Q: The target is a DUF3617 domain-containing protein from an unclassified Sphingomonas, or possibly one domain of it. Its sequence is: MAGAVAATLALPLAAADAPTLAVLRGLELGQWQLREIGPRGGERSICLGDMETLIQLQHPRGGCSRYVIDDRTAHGTIHYTCPGSGYGRTTIDLVTPRSVRIETQGVASGAPFHLELNARRMGACTGS

The starting design is a 64-residue minibinder: MTNEEKWLILKKGVKILDEIKDALIDYYKKNKPEKADEMSEIITFTLGEIALGLISFVKKLMDQ

Folding the sequences together gives this model.
Amino acid sequence: MAGAVAATLALPLAAADAPTLAVLRGLELGQWQLREIGPRGGERSICLGDMETLIQLQHPRGGCSRYVIDDRTAHGTIHYTCPGSGYGRTTIDLVTPRSVRIETQGVASGAPFHLELNARRMGACTGS
Amino acid sequence: MTNEEKWLILKKGVKILDEIKDALIDYYKKNKPEKADEMSEIITFTLGEIALGLISFVKKLMDQ
Repeated sequence: MAGAVAATLALPLAAADAPTLAVLRGLELGQWQLREIGPRGGERSICLGDMETLIQLQHPRGGCSRYVIDDRTAHGTIHYTCPGSGYGRTTIDLVTPRSVRIETQGVASGAPFHLELNARRMGACTGS
Repeated sequence: MTNEEKWLILKKGVKILDEIKDALIDYYKKNKPEKADEMSEIITFTLGEIALGLISFVKKLMDQ
């Protein structure tokens, strides 16, 4: 039974759990600027009280299952599923201690999406 | 084919995959209820990954 069973390679992907990524652990909370890469790229600023928010930018509500695909110190990939709402796959790459590149793609409310973002910490959250 | 048309086709493909997911989950709920929760998670993840591959492919076509 234990030999040559290739099917075990898929089972860690199916384990549902609410984990985080190591790449997020080194990032400071605060005011972050998110800038979409590309010709139509926009930017917005967000006060992050939880860095795991970066995993599900297109599905900000909770209640999702998460499946870690790759979890290295400077690079993480995670699949999330939000029943009734959609799903996605997010890759986060550390660029500097205060900046990451994010690729996220999936389906939100029946509509496919694919975004690439640069996120950079600006400082403490302002009240303004 | 315009990029708008490519996205509309992608949306239809994603809907078809969602219907397949629901049918497979329904099969287990009706025929193998003791495995239904486990299989639902596997089916949802697997069909989701297939859809993500399709999204990546269509995005690549749009960028050409």

Where do they meet?

A: The site lies mostly on the target's strands. Binder helix 1 rests against target V107 and P112, while helix 2 crosses a surface that includes target Y67, H79, Y87 and R89. All structures and outcomes here are computed, with each verdict resting on a predicted interface rather than an experiment. Each trial edits the best design so far, called the baseline.

Q: Binder E41, in helix 2, grazes target A16 and Y67. Does E41L make a better or a worse binder?

A: A far worse one, by prediction. L41 settles against target A14, and binder F45 picks up target L11. These added contacts do not explain the drop.

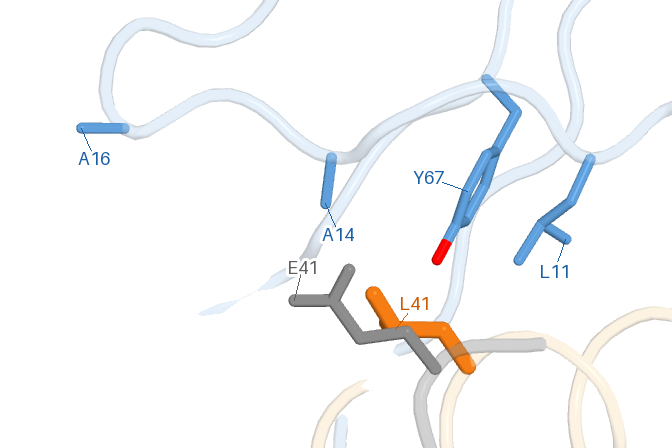
E41L is shown with the old side chain in gray, the new one in orange, and target L11, A14, A16 and Y67 in blue. Dashes in these pictures mark polar contacts in a single prediction; the discussion ignores those that don't recur across predictions.

Q: Binder A51, in helix 2, sits against target Y87. Does A51W make the binder stick better?

A: No, predicted binding is much worse, and the binder can no longer be placed reliably. Tryptophan probably needs far more room than this spot offers.

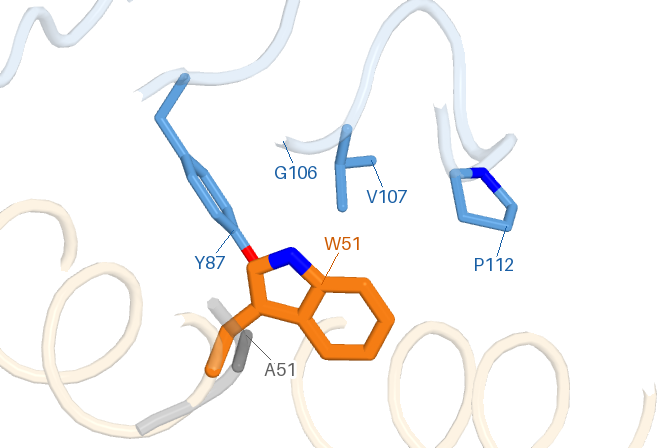
A51W is shown with target Y87, G106, V107 and P112.

Q: Binder I25, in helix 1, has no consistent contact with the target. Would I25K be expected to raise or lower binding?

A: Lower it, most likely. Lysine finds no steady partner either, so the contacts offer no explanation. A charge here may disturb the binder's own packing.

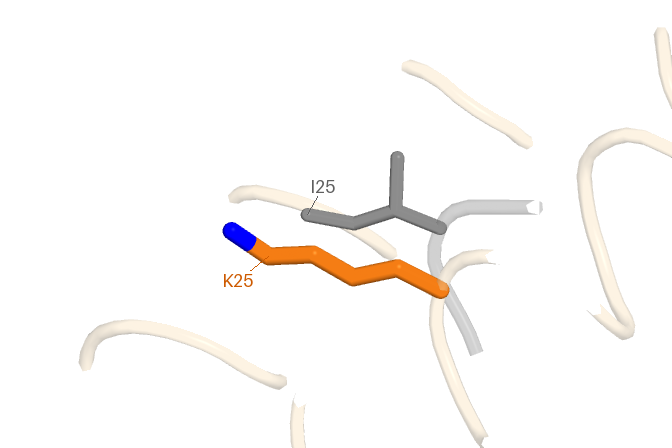
I25K is shown with no target residue in range.

Q: Binder E49, in helix 2, lies against target H79, hydrogen-bonds to it and forms a salt bridge with target R89. Is the binder better or worse with E49K?

A: It is predicted to be far worse, and its placement becomes uncertain. Reversing the charge probably turns attraction to the arginine into repulsion.

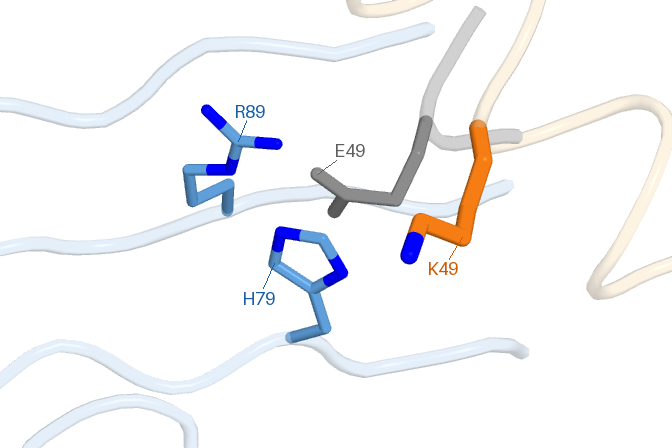
E49K is shown with target H79 and R89.

Q: Binder W7, in helix 1, rests on target P112. Does W7Y help the binder stick?

A: Yes, it improves predicted binding and joins the baseline. Y7 still rests on the proline and now hydrogen-bonds to its backbone, while binder F45 gains contact with target P12. Tyrosine likely suits this spot by combining a ring for packing with a well-placed hydroxyl.

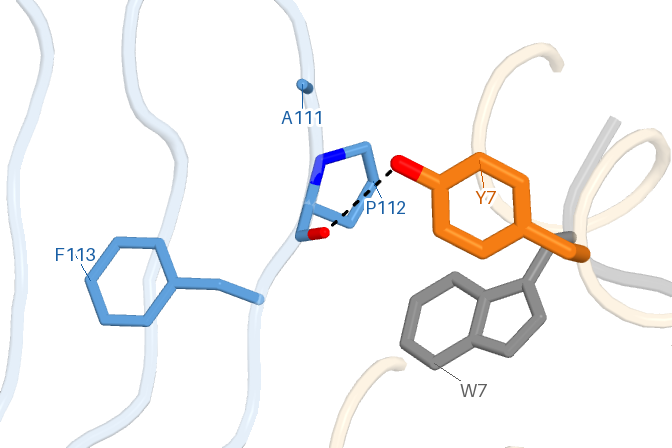
W7Y is shown with target A111, P112 and F113.

Q: In this baseline, binder E41 brushes target A15 and Y67. Would E41K raise or lower binding?

A: Neither; predicted binding is about the same, so E41 stays. K41 only skims target Y67, and binder F45 loses target P12. Since either charge is tolerated and leucine fares badly, this position may prefer a polar side chain.

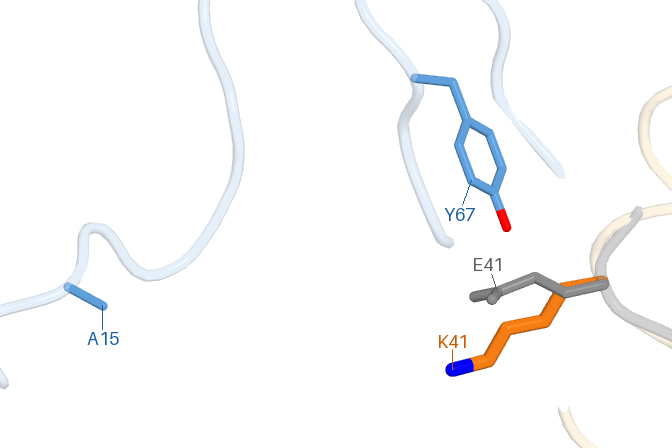
E41K is shown with target A15 and Y67.

Q: Binder E19, in helix 1, has no regular partner on the target. Does E19Q give a better or a worse binder?

A: Neither; the prediction stays comparable, and the edit is set aside. Q19 also lacks a partner, suggesting that this charge matters little. Binder F45 again loses target P12 at no apparent cost.

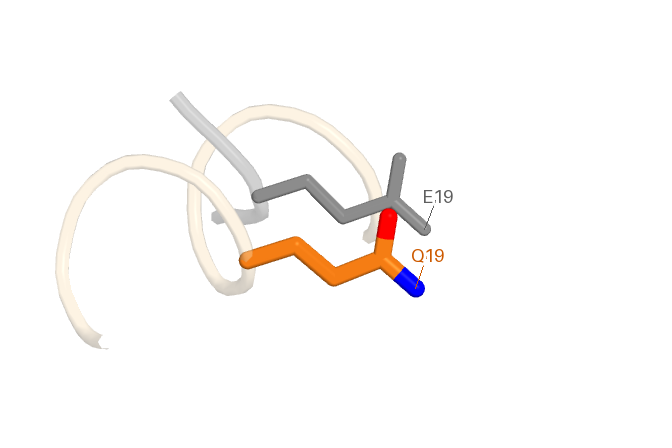
E19Q is shown with no target residue nearby.

Q: Binder I55, in helix 2, nestles against target G106, P112 and H114. Does I55L make it stick better?

A: No, modelled binding is much worse, with no dependable arrangement of the complex. Leucine is the same size but branches farther from the backbone, so shape is the likely problem.

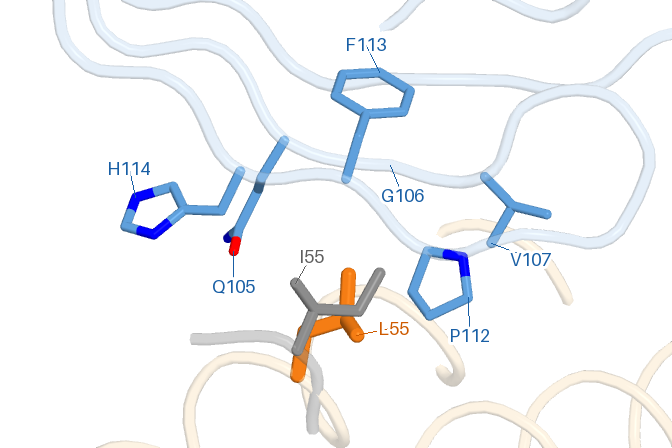
I55L is shown with target G106, P112, H114 and their neighbors.

Q: Against those same target residues, would I55V raise or lower binding?

A: Neither; it is expected to leave binding about level, and I55 stays. Valine only brushes target Q105, G106, P112, F113 and H114. Meanwhile, binder D18 gains a hydrogen bond to target Y87, and binder L52 reaches target G106. Valine branches at the beta carbon like isoleucine, which may preserve the fit while the added contacts offset its shorter reach.

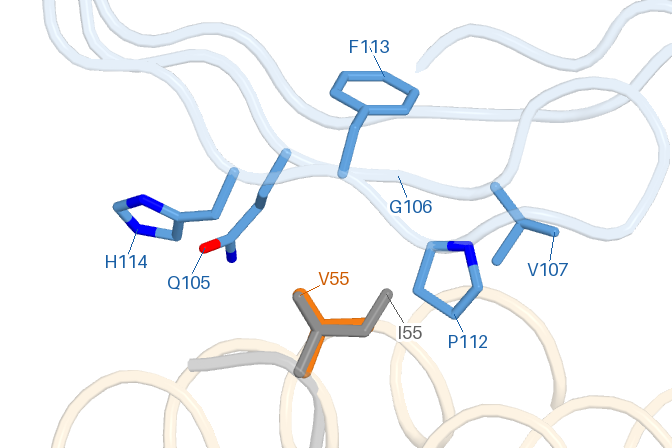
I55V is shown with target G106, P112, H114 and their neighbors.

Q: Binder F45, in helix 2, lies against target P12, Y67 and H79. Is F45Y a better or a worse binder?

A: Neither; it is computed to be comparable, so F45 remains. Y45 keeps target Y67 and H79 but loses P12. The shared aromatic ring probably does the useful work.

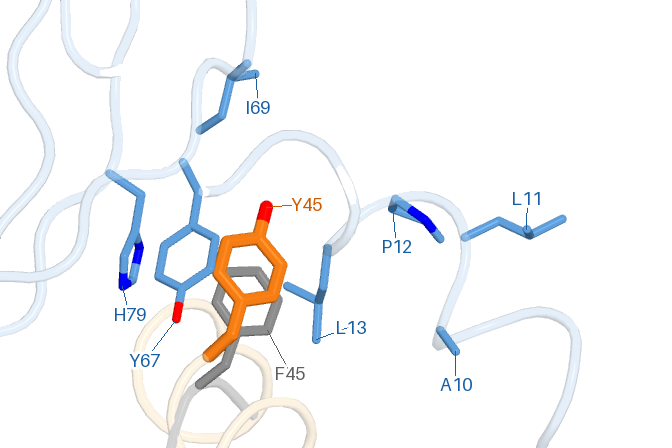
F45Y is shown with target residues including P12, Y67, I69 and H79.

Q: Binder Y27, in helix 1, makes no lasting contact with the target. Does Y27F improve the binder's hold?

A: Yes, predicted binding improves, and the baseline becomes W7Y/Y27F. F27 has no steady target contact either, and binder F45 loses target P12, so the contacts leave the gain unexplained. Removing the hydroxyl might help the binder's helices pack together.

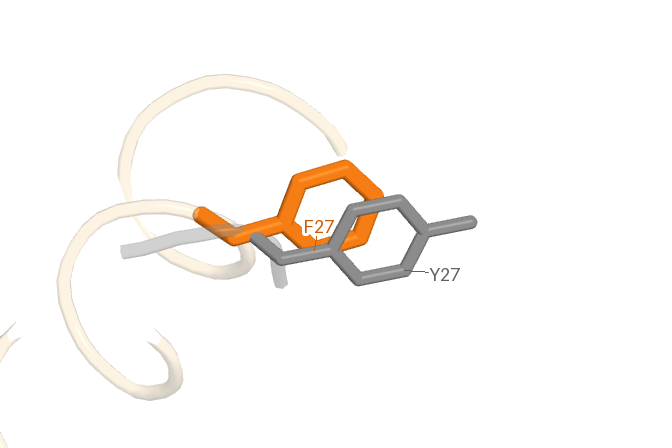
Y27F is shown with no target residue close enough to draw.

Q: Binder L52, in helix 2, covers target Y87, G88, R89 and Q105. Would L52N raise or lower binding?

A: Lower it, the prediction says. N52 touches target R89 and makes a backbone hydrogen bond with target Q105, but no longer packs against Y87 or G88. Binder Y7 also loses its hydrogen bond to target P112. A polar amide seems a poor substitute for leucine's hydrophobic surface.

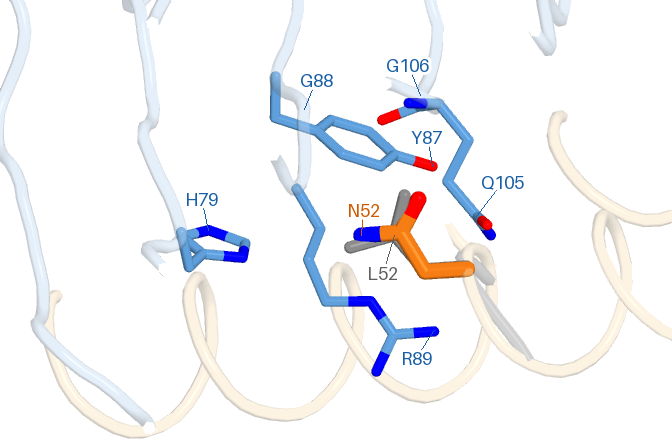
L52N is shown with the old binder laid onto the new pose, beside target residues including Y87, G88, R89 and Q105.

Q: Binder F45 now contacts target Y67 and H79. Does F45I make the binder better or worse?

A: Far worse, as modelled. I45 retains target Y67 but loses H79, probably because a compact, branched side chain cannot span both rings.

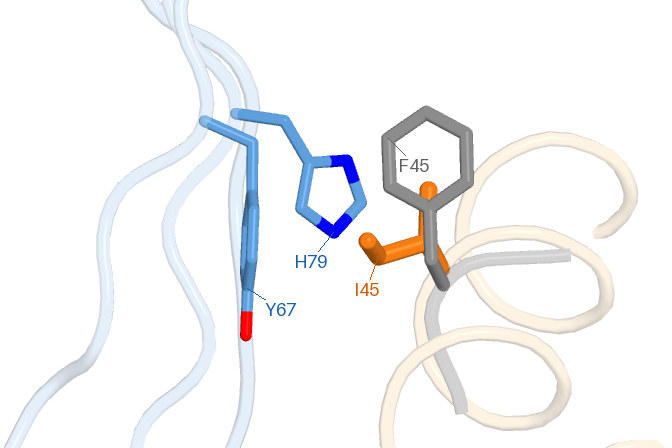
F45I is shown with target Y67 and H79.

Q: Does F45L, facing that same pair, make the binder stick better?

A: No, computed binding falls steeply. L45 retains target H79 but loses Y67, and binder L52 loses target G88. Of the residues tried, only phenylalanine and tyrosine reach both partners, which suggests a need for a broad, flat ring.

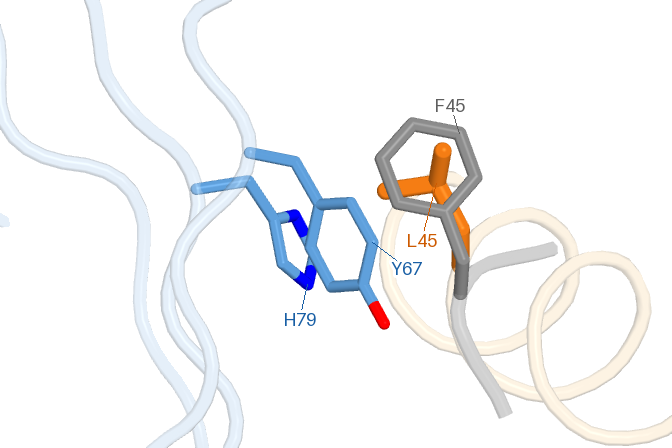
F45L is shown with target Y67 and H79.

Q: Binder I55 sits against target G106 and P112 in this baseline. Would I55T be expected to raise or lower binding?

A: Lower it greatly, most likely, and no reliable bound position emerges. Threonine resembles valine with a hydroxyl replacing a methyl. Taken with the leucine result, this suggests that the position needs both beta branching and a nonpolar surface.

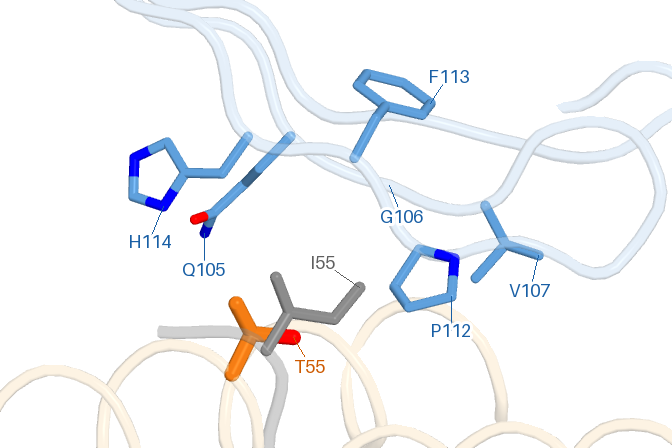
I55T is shown with target G106, P112 and their neighbors.

Q: Binder G48, in helix 2, makes only glancing contact with target H79 and Y87. Does G48Q give a better or a worse binder?

A: A better one, by prediction, making the baseline W7Y/Y27F/G48Q. Q48 lies against target H79 and Y87 and hydrogen-bonds to target H79 and T81. It probably fills space that glycine leaves empty, and it may also steady the helix.

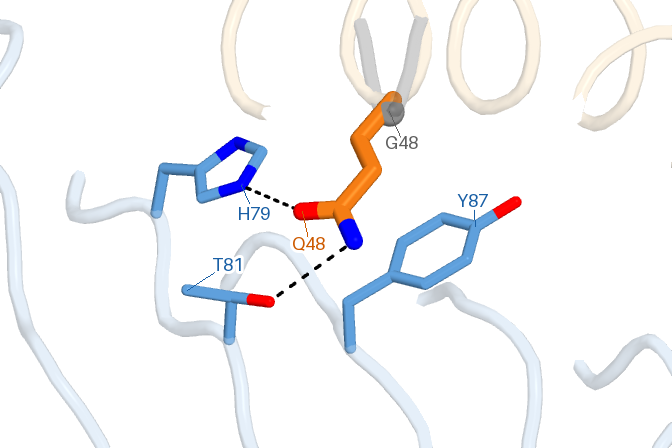
G48Q is shown with target H79, T81 and Y87.

Q: With binder Q48 engaging target H79, T81 and Y87, does Q48N tighten the hold?

A: No, it weakens predicted binding, so glutamine stays. N48 keeps the hydrogen bond to target T81 and the contact with Y87, but loses H79. Asparagine carries the same amide on a chain one carbon shorter, so reach is the likely difference.

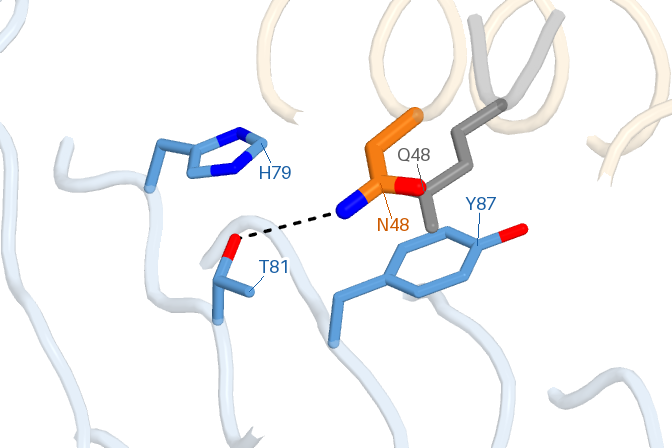
Q48N is shown with target H79, T81 and Y87.

Q: Binder G53, in helix 2, has no consistent target contact. Would G53N raise or lower binding?

A: Neither; expected binding is roughly unchanged, and the edit is not kept. N53 does hydrogen-bond to target R89, but that may merely replace bonds both would make with water.

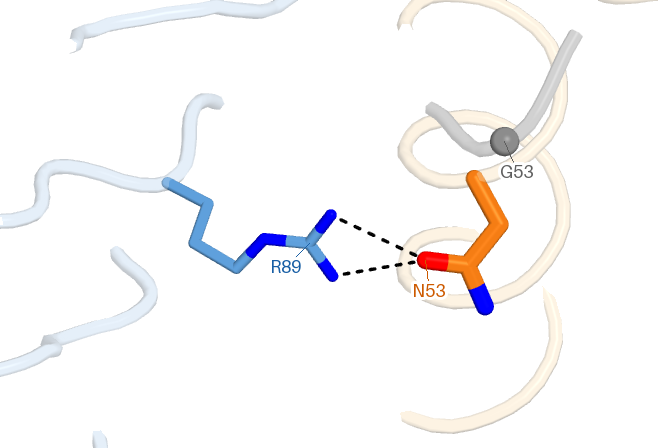
G53N is shown with target R89.

Q: Which design is best overall?

A: W7Y/Y27F/G48Q, which is predicted to bind far better than the starting design and has a confidently modelled interface. Its sequence is: MTNEEKYLILKKGVKILDEIKDALIDFYKKNKPEKADEMSEIITFTLQEIALGLISFVKKLMDQ

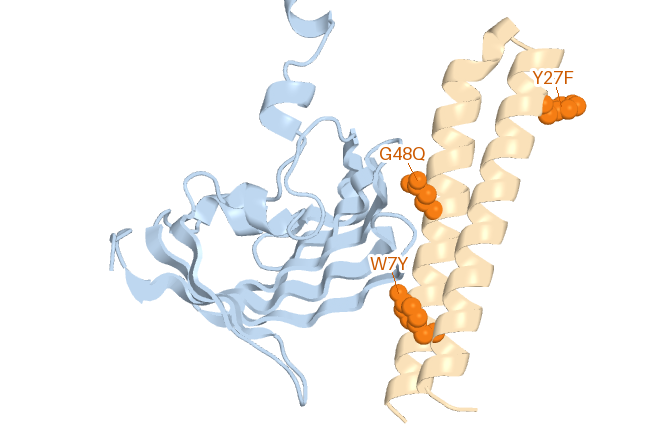
The whole complex is shown with the target in pale blue, the binder in pale orange and the W7Y/Y27F/G48Q side chains as orange spheres.

Q: What does this target want from a binder?

A: The predictions favor a helix 2 that matches the target's strands in both shape and chemistry. For packing, that means an aromatic ring at binder position 45 spanning target Y67 and H79, a small residue at 51, leucine at 52, and isoleucine or valine at 55. For polar contacts, it means binder Q48 reaching target H79 and T81, and binder E49 pairing with target H79 and R89.

On helix 1, they favor binder Y7, which meets both the ring and the backbone of target P112. Binder L10, K11, V14 and K59 also line the interface, though no trial tests them. Away from the target, binder F27 and I25 are preferred, possibly for the sake of the fold.

The changes to avoid in the binder, on these predictions, are lysine at 25 or 49, leucine at 41, aliphatic replacements at 45, a shorter side chain at 48, great bulk at 51, and polar residues at 52 or 55. Even a swap that keeps size and hydrophobicity, as I55L does, can be very costly on this surface.